Engineer: The target is an Sm domain-containing protein from Sulfolobaceae: MSDAKIVLENLLDKSILIIVRWDIRIKGTLKGFDNHLNVLLTDAEEIIDETKSRKLGTIVIRGDSITYIYAVE

The starting nanobody, numbered sequentially along its chain, is: QVQLVESGGGSVQAGGSLRLSCAASGSISSFNLMGWYRQAPGKQRELVAAILSDGFTLYADFVKGRFTISRDNAKNTVYLQMNSLKPEDTAVYYCKAQKGLIPRGGTIVDYWGQGTQVTVSS

Predicted starting complex, target first:
Amino acid sequence: MSDAKIVLENLLDKSILIIVRWDIRIKGTLKGFDNHLNVLLTDAEEIIDETKSRKLGTIVIRGDSITYIYAVE
Amino acid sequence: QVQLVESGGGSVQAGGSLRLSCAASGSISSFNLMGWYRQAPGKQRELVAAILSDGFTLYADFVKGRFTISRDNAKNTVYLQMNSLKPEDTAVYYCKAQKGLIPRGGTIVDYWGQGTQVTVSS
């Protein structure tokens, strides 16, 4: 199992912040991932700026679009 | 290695303000997520606010516009301006630096400060 998959396994059911290509920021609860690091988020929202966000619900983010993942609890 | 030192805590009356500072030493990159967490006695540590070097910010719902996180990249320092303080804001406030996960490899690494006490009297 790659280091990234080990980290994601430990983040299941936790709140994470994902930086997606073109500096899109998505916060949500990690519910699953696959061998290509595609990730399933629930209660996801796009953080647009300090005061503005957009609710996305349940989404999948393609692994090849992810730049960074942070644990925010 | 990263070392974080918090300062600016203290006692204030409800409605008052405090400004916390977190000075970082060591190797901090623009991709570290810097943040403030708090822990009241008998409670779990919880996120207050987080910031990236590009100005991205994230706030917990209980902040409701009362706190502002900011970052001075030249000084490697993160600030938390706390306004309209309430007794329920009483806690030890911790600074955290997090090196995020890059999908191709690596791991998440957290560095924590020792904390600074904030006490808000009614």
């Amino acid at each position: 199992m790659s280091d990234a998959k080990i980290v994601l396994e430990n983040l299941l059911d936790k709140s994470i912040l994902i930086i997606v290509r073109w500096d899109i920021r998505i916060k949500g609860t990690l519910k699953g991932f696959d061998n290509h690091l595609n990730v399933l988020l629930t209660d996801a929202e796009e953080i647009i700026d300090e005061t503005k966000s957009r609710k996305l619900g349940t989404i999948v983010i393609r692994g090849d679009s992810i730049t960074y993942i942070y644990a925010v609890e | 290695q990263v070392q974080l030192v918090e300062s600016g805590g203290g006692s204030v009356q409800a409605g008052g303000s405090l400004r916390l500072s977190c000075a970082a030493s060591g190797s901090i990159s623009s991709f570290n997520l810097m943040g403030w967490y708090r822990q009241a006695p008998g409670k779990q540590r919880e996120l207050v606010a987080a910031i990236l070097s590009d100005g991205f910010t994230l706030y917990a719902d209980f902040v409701k516009g009362r706190f502002t996180i900011s970052r001075d990249n030249a000084k490697n320092t993160v600030y938390l301006q706390m306004n309209s303080l309430k007794p329920e804001d009483t806690a030890v406030y911790y600074c955290k630096a997090q090196k995020g996960l890059i999908p191709r490899g690596g791991t998440i690494v957290d560095y924590w400060g020792q904390g600074t006490q904030v006490t808000v009297s009614s």

Analyst: Every structure and outcome here is computed by a model, not measured in an experiment.

Engineer: Hypothetically, would D54W+L58D make this binder worse at binding the target or better?

Analyst: Far worse, by prediction. In the binder's CDR2, Asp54 forms a salt bridge with target Arg25, and Leu58 rests against target Lys27 and Val72. The mutant has no reliable pose. Losing the charge pair or the nonpolar packing could each be responsible, so the starting design remains the baseline.

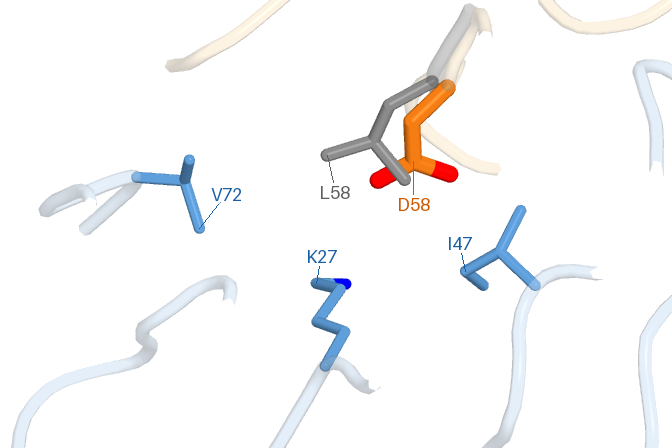
L58D overlaid on the earlier pose near target Lys27, Ile47 and Val72, with the old side chain gray, the new one orange and target residues blue. Each close-up shows one of several predicted models, with close polar atoms joined by dashes; some don't hold up in repeat predictions, and the text doesn't count them.

Engineer: Explain briefly how Q98M+G100L changes binding.

Analyst: It sharply erodes predicted binding. In CDR3, Gln98 packs against target Tyr70 and Ala71 and hydrogen-bonds to the Ala71 backbone, while Gly100 skims the same strand. Methionine lacks glutamine's amide, and leucine may crowd the strand, but no dependable pose emerges to distinguish these explanations.

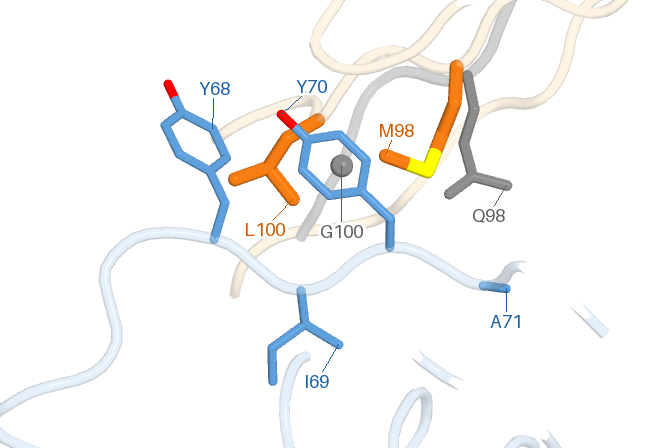
Q98M+G100L overlaid on the earlier pose, beside target Tyr68, Ile69, Tyr70 and Ala71.

Engineer: True or false: P103R strengthens binding.

Analyst: False; predicted binding is essentially unchanged. Pro103 in CDR3 contacts target Ile66, whereas arginine lies against target Asp64 with no salt bridge evident. One contact seems to replace another, and the baseline keeps proline.

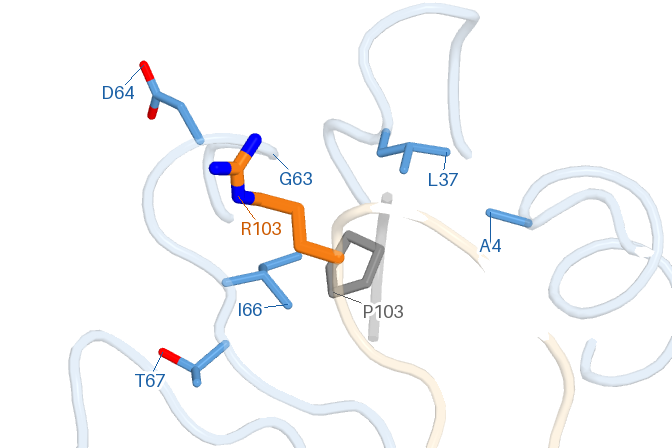
P103R with target residues including Asp64 and Ile66.

Engineer: Does F31S make the nanobody bind better?

Analyst: Yes, predicted binding goes up, and this becomes the baseline. Like phenylalanine, Ser31 in CDR1 contacts target Tyr68 and makes a backbone hydrogen bond to target Tyr70. Binder Leu58 also picks up target Ile47. The ring appears dispensable, and a smaller residue may let the binder settle more comfortably.

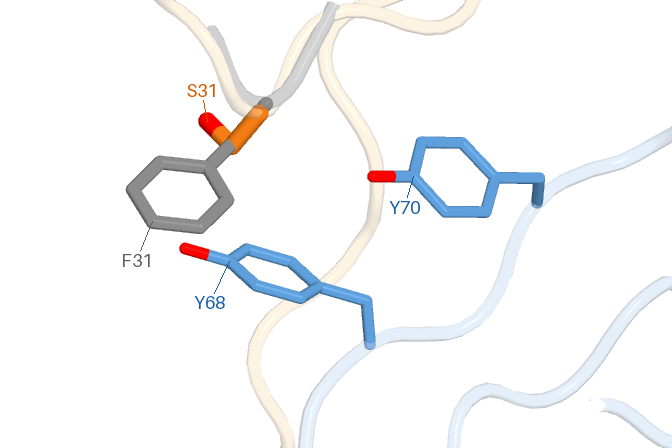
F31S beside target Tyr68 and Tyr70.

Engineer: How would you describe the impact of L101G?

Analyst: Strongly negative, the model suggests. Leu101 in CDR3 nestles among target Ala4, Val7, Leu8 and Ile69, and its backbone hydrogen-bonds to that of Ile69. Glycine only grazes Val7. The pose shifts and, despite new contacts elsewhere, binder Ser31 loses its hold on both target tyrosines. Leucine looks like a hydrophobic anchor, and it stays.

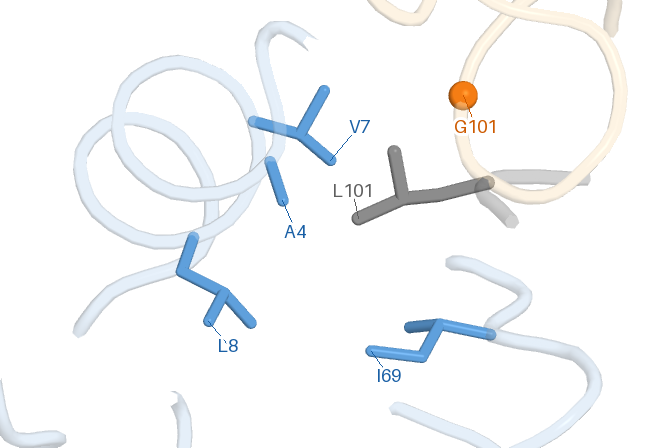
L101G with target Ala4, Val7, Leu8 and Ile69.

Engineer: Would I102E make binding worse or better?

Analyst: Better, by prediction, so it joins the baseline. Isoleucine and glutamate at this CDR3 position both lie against target Tyr68, so the contacts don't explain the gain. Possibly glutamate's methylenes preserve the packing while its charged tip faces water.

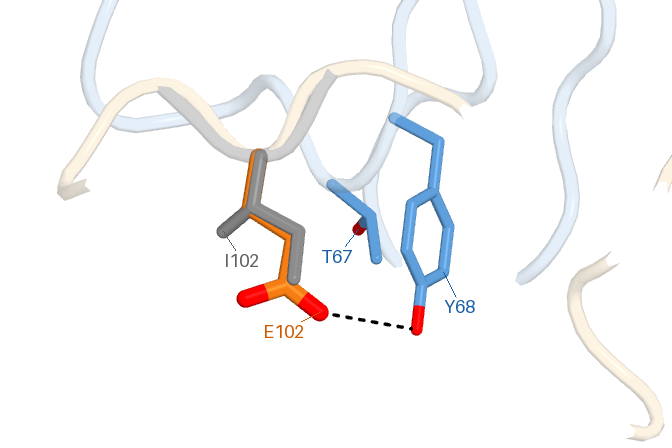
I102E beside target Thr67 and Tyr68.

Engineer: What does L58V do?

Analyst: It weakens modelled binding, so leucine stays. Binder Leu58 reaches target Lys27 and Val72, but valine makes no lasting contact, and neighboring Tyr59 stops packing against target Glu50. Valine is nonpolar too, but probably too short here.

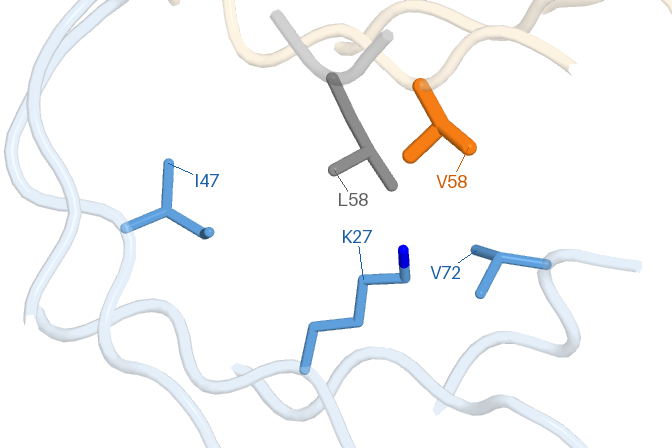
L58V near target Lys27, Ile47 and Val72.

Engineer: True or false: L101V improves binding.

Analyst: False; predicted binding gets much weaker. Valine keeps the backbone hydrogen bond to target Ile69, but of leucine's packing partners it retains only Val7. Binder Ile108 gains target Leu11, evidently without making up the loss. The pocket seems to need leucine's reach.

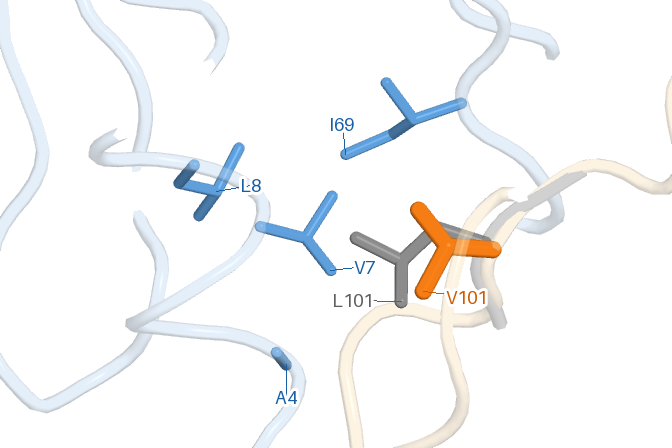
L101V with target Ala4, Val7, Leu8 and Ile69.

Engineer: Does G106A+I108M give tighter binding?

Analyst: Yes, computed binding goes up, and both CDR3 substitutions enter the baseline. Gly106 brushes target Asp3 and Ala4, while alanine has no consistent contact. Met108 keeps isoleucine's contact with target Val7 and adds Tyr70, plausibly because it is longer and more flexible. At target Glu50, binder Thr57 gains a hydrogen bond as Tyr59 loses its packing. Neither substitution can take the credit alone.

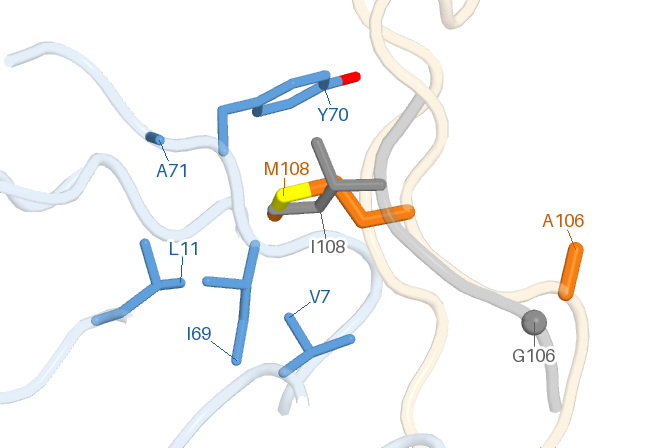
G106A+I108M with target residues including Val7, Leu11 and Tyr70.

Engineer: What is the impact of F56D?

Analyst: Severely negative in the prediction, with no trustworthy pose, so it is dropped. Phe56 in CDR2 covers target Leu17, Arg25 and Ile47. Aspartate might seem a partner for the arginine, but placing a charge against the two hydrophobic residues is probably costly.

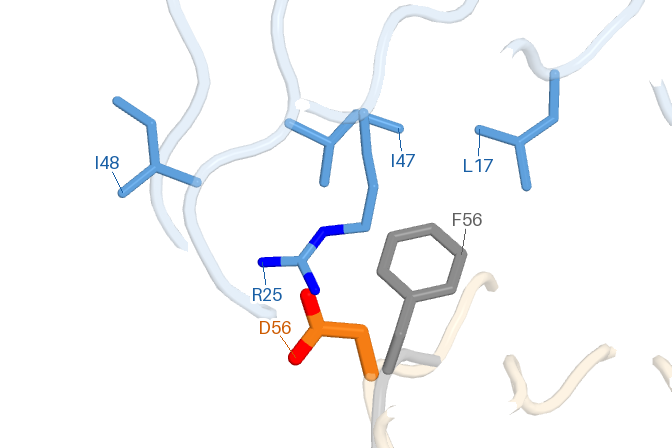
F56D overlaid on the earlier pose, near target Leu17, Arg25, Ile47 and Ile48.

Engineer: Would Y59W leave the binder worse off or better?

Analyst: Neither, according to the model, and the baseline stands. Tyr59 in CDR2 now only grazes target Glu50, and tryptophan does the same, while binder Leu47 loses a contact with target Val72. A larger ring seems to have little to grip here.

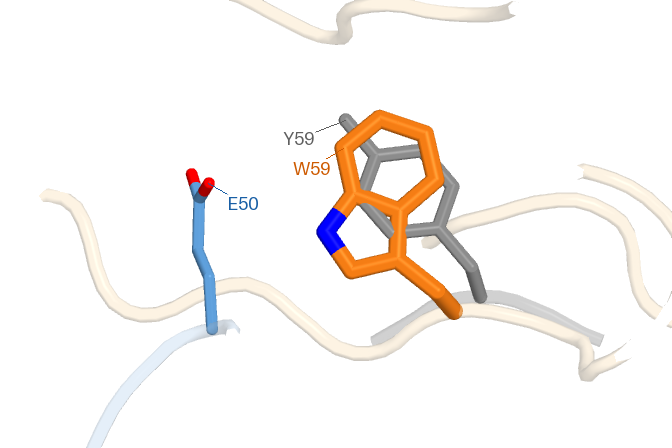
Y59W beside target Glu50.

Engineer: Explain how S31I+P103F changes binding.

Analyst: It greatly erodes predicted binding, so neither is kept. Phe103 extends proline's contact with target Ile66 to Leu37, Gly63, Asp64 and Thr67, with a backbone hydrogen bond to Thr67. But Ile31 loses serine's contacts with target Tyr68 and Tyr70. Binder Leu101 also loses target Ala4 and Leu8, and binder Phe56 loses target Leu17. The new contacts apparently cannot replace these, though either substitution could be the cause.

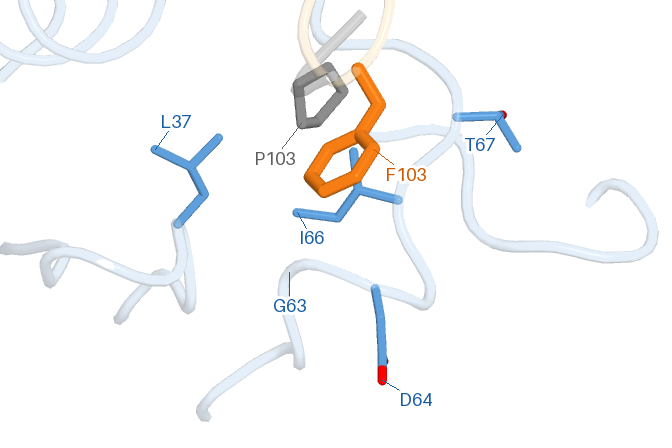
P103F with target Leu37, Gly63, Asp64, Ile66 and Thr67.

Engineer: True or false: L101G strengthens binding on the current baseline.

Analyst: False; binding is again predicted to be far weaker. This time glycine keeps the backbone hydrogen bond to target Ile69, and binder Tyr59 regains target Glu50, but all of leucine's packing disappears. As with valine, the backbone bond seems insufficient without a filled pocket.

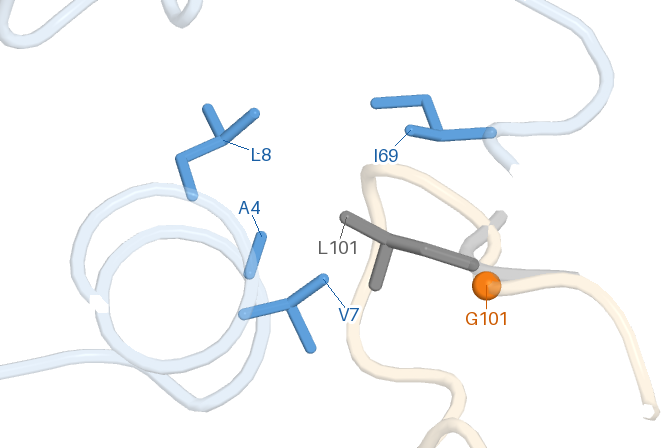
L101G on the current baseline, with target Ala4, Val7, Leu8 and Ile69.

Engineer: Does L101N make it bind better?

Analyst: No, it is expected to bind far worse, and the model cannot place it with confidence. Asparagine is close to leucine in size, but its polar amide would face target Ala4, Val7, Leu8 and Ile69. The pocket seems to demand nonpolar character as well as reach.

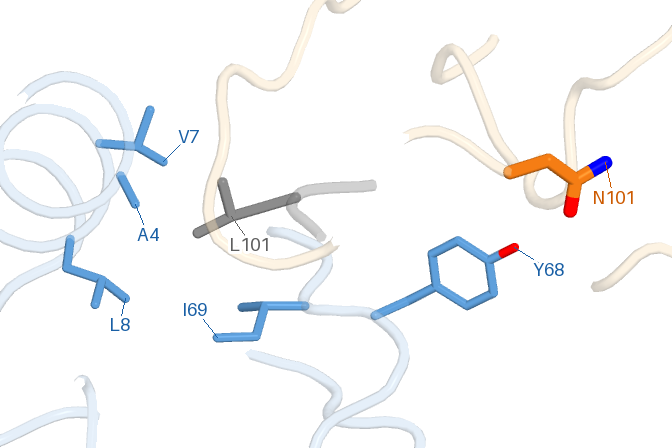
L101N overlaid on the earlier pose, with target Ala4, Val7, Leu8, Tyr68 and Ile69.

Engineer: How would you describe the effect of F56V?

Analyst: Negligible, by prediction, so phenylalanine stays. Valine keeps target Arg25 but gives up Leu17 and Ile47. Binder Thr57 and Leu58 also lose target Glu50 and Lys27, respectively. However, binder Leu52 takes over Leu17, which may compensate. Given the aspartate result, staying uncharged may matter more here than having a ring.

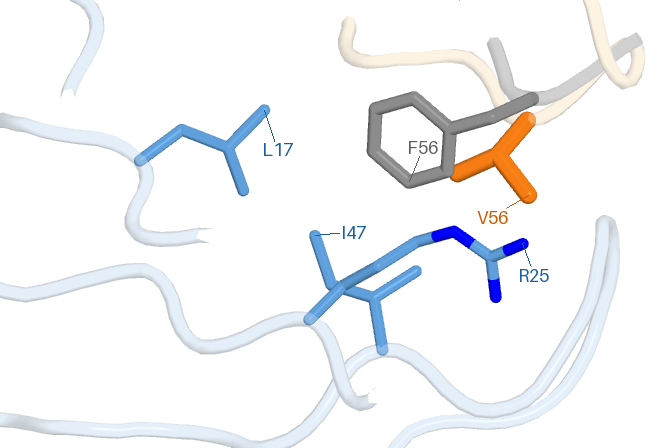
F56V with target Leu17, Arg25 and Ile47.

Engineer: Hypothetically, is G100S worse for binding or better?

Analyst: Much worse, the model predicts. Binder Gly100 only skims target Tyr68, Ile69 and Tyr70, whereas serine presses against both tyrosines. The added contacts don't explain the loss. There may be too little room, or the loop may need a backbone shape that glycine adopts most easily.

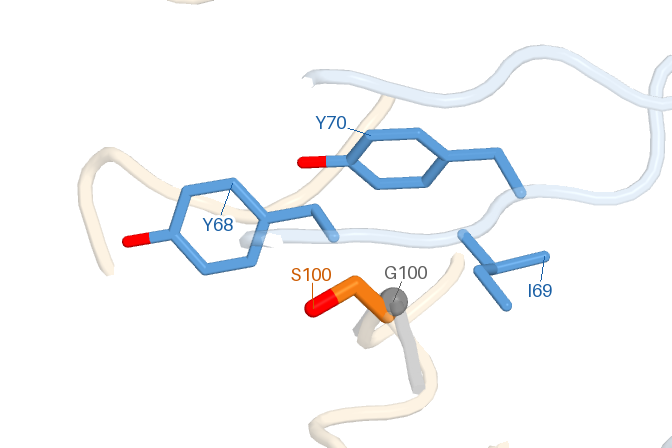
G100S beside target Tyr68, Ile69 and Tyr70.

Engineer: Briefly, what does G100W do to binding?

Analyst: It badly erodes modelled binding and leaves no credible pose. Tryptophan puts the largest side chain where glycine passes close to the target's Tyr68 to Tyr70 strand. That fits the crowding or backbone strain inferred for serine, and glycine stays.

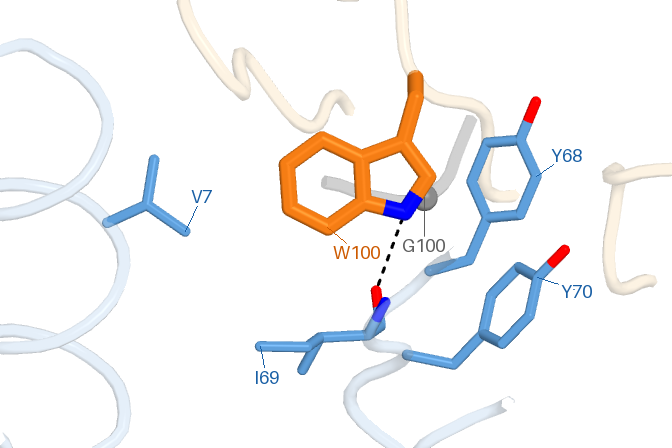
G100W overlaid on the earlier pose, near target Val7, Tyr68, Ile69 and Tyr70.

Engineer: True or false: N32D+F56Y strengthens binding.

Analyst: True, predicted binding improves, making this the baseline. Asn32 in CDR1 grazes target Tyr70, while aspartate has no persistent contact. Tyr56 covers target Leu17, Arg25 and Ile47 just as phenylalanine does, and binder Thr57 loses its hydrogen bond to target Glu50. These contacts don't account for the gain, and it cannot be assigned to either substitution.

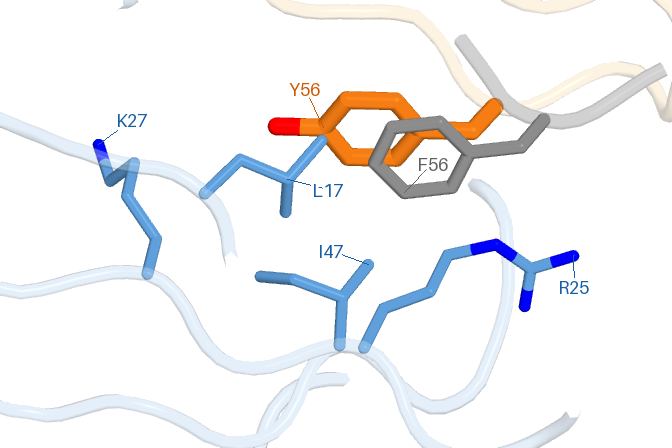
F56Y with target Leu17, Arg25, Lys27 and Ile47.

Engineer: Does L101V+M108L make the nanobody bind better?

Analyst: No, it is predicted to bind far worse, with no reliable pose. The pair shortens both the residue in the target's hydrophobic pocket and the one spanning target Val7 and Tyr70. L101V alone is very damaging on an earlier baseline, so it is the likelier cause, and the effect of M108L remains unknown.

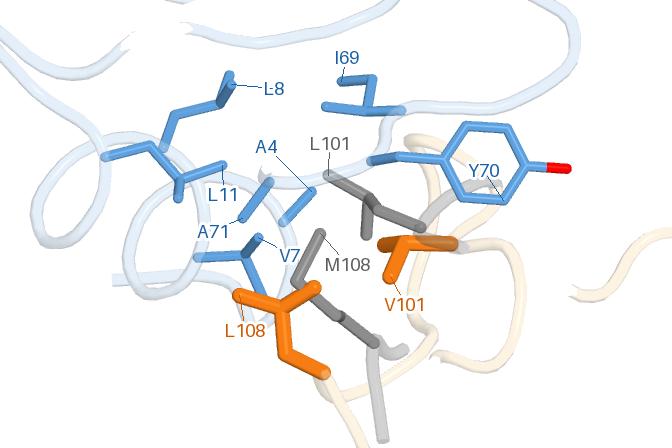
L101V+M108L overlaid on the earlier pose, with target residues including Val7, Leu8, Ile69 and Tyr70.

Engineer: Which design is best overall?

Analyst: The one carrying F31S+N32D+F56Y+I102E+G106A+I108M. It has a confidently modelled interface and is predicted to bind far better than the start: QVQLVESGGGSVQAGGSLRLSCAASGSISSSDLMGWYRQAPGKQRELVAAILSDGYTLYADFVKGRFTISRDNAKNTVYLQMNSLKPEDTAVYYCKAQKGLEPRGATMVDYWGQGTQVTVSS

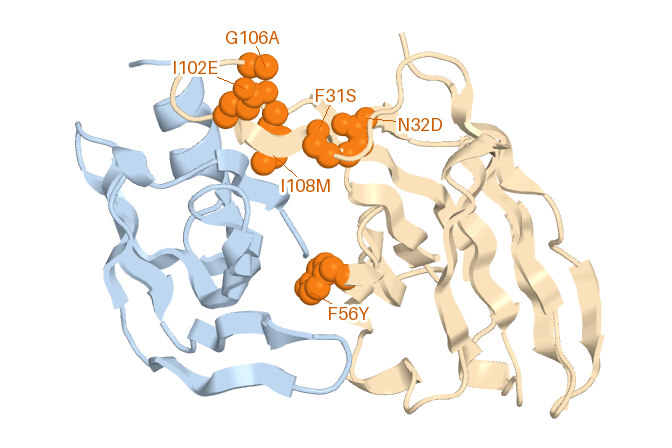
The final complex, with the target pale blue, the binder pale orange and side chains that differ from the start as orange spheres.

Engineer: What does this target want from a binder?

Analyst: The predictions favor a close fit along the target's Tyr68 to Ala71 strand. Binder Leu101 pairs with the strand's backbone and fills the pocket of target Ala4, Val7, Leu8 and Ile69, and position 100 beside it should stay glycine. Serine at binder 31 and glutamate at 102 suit target Tyr68. Binder Gln98 bonds to the target's Ala71 backbone and Met108 spans target Val7 and Tyr70, though neither is tested alone.

In CDR2, the favored design has an uncharged residue at 56 over target Leu17, Arg25 and Ile47, and leucine at 58 to reach target Lys27 and Val72. It also retains the salt bridge from binder Asp54 to target Arg25.

The predictions argue against a shorter or polar residue at binder 101, a side chain at 100, aspartate at 56 and valine at 58. Added contacts are also a poor bargain when they come at the expense of the established ones.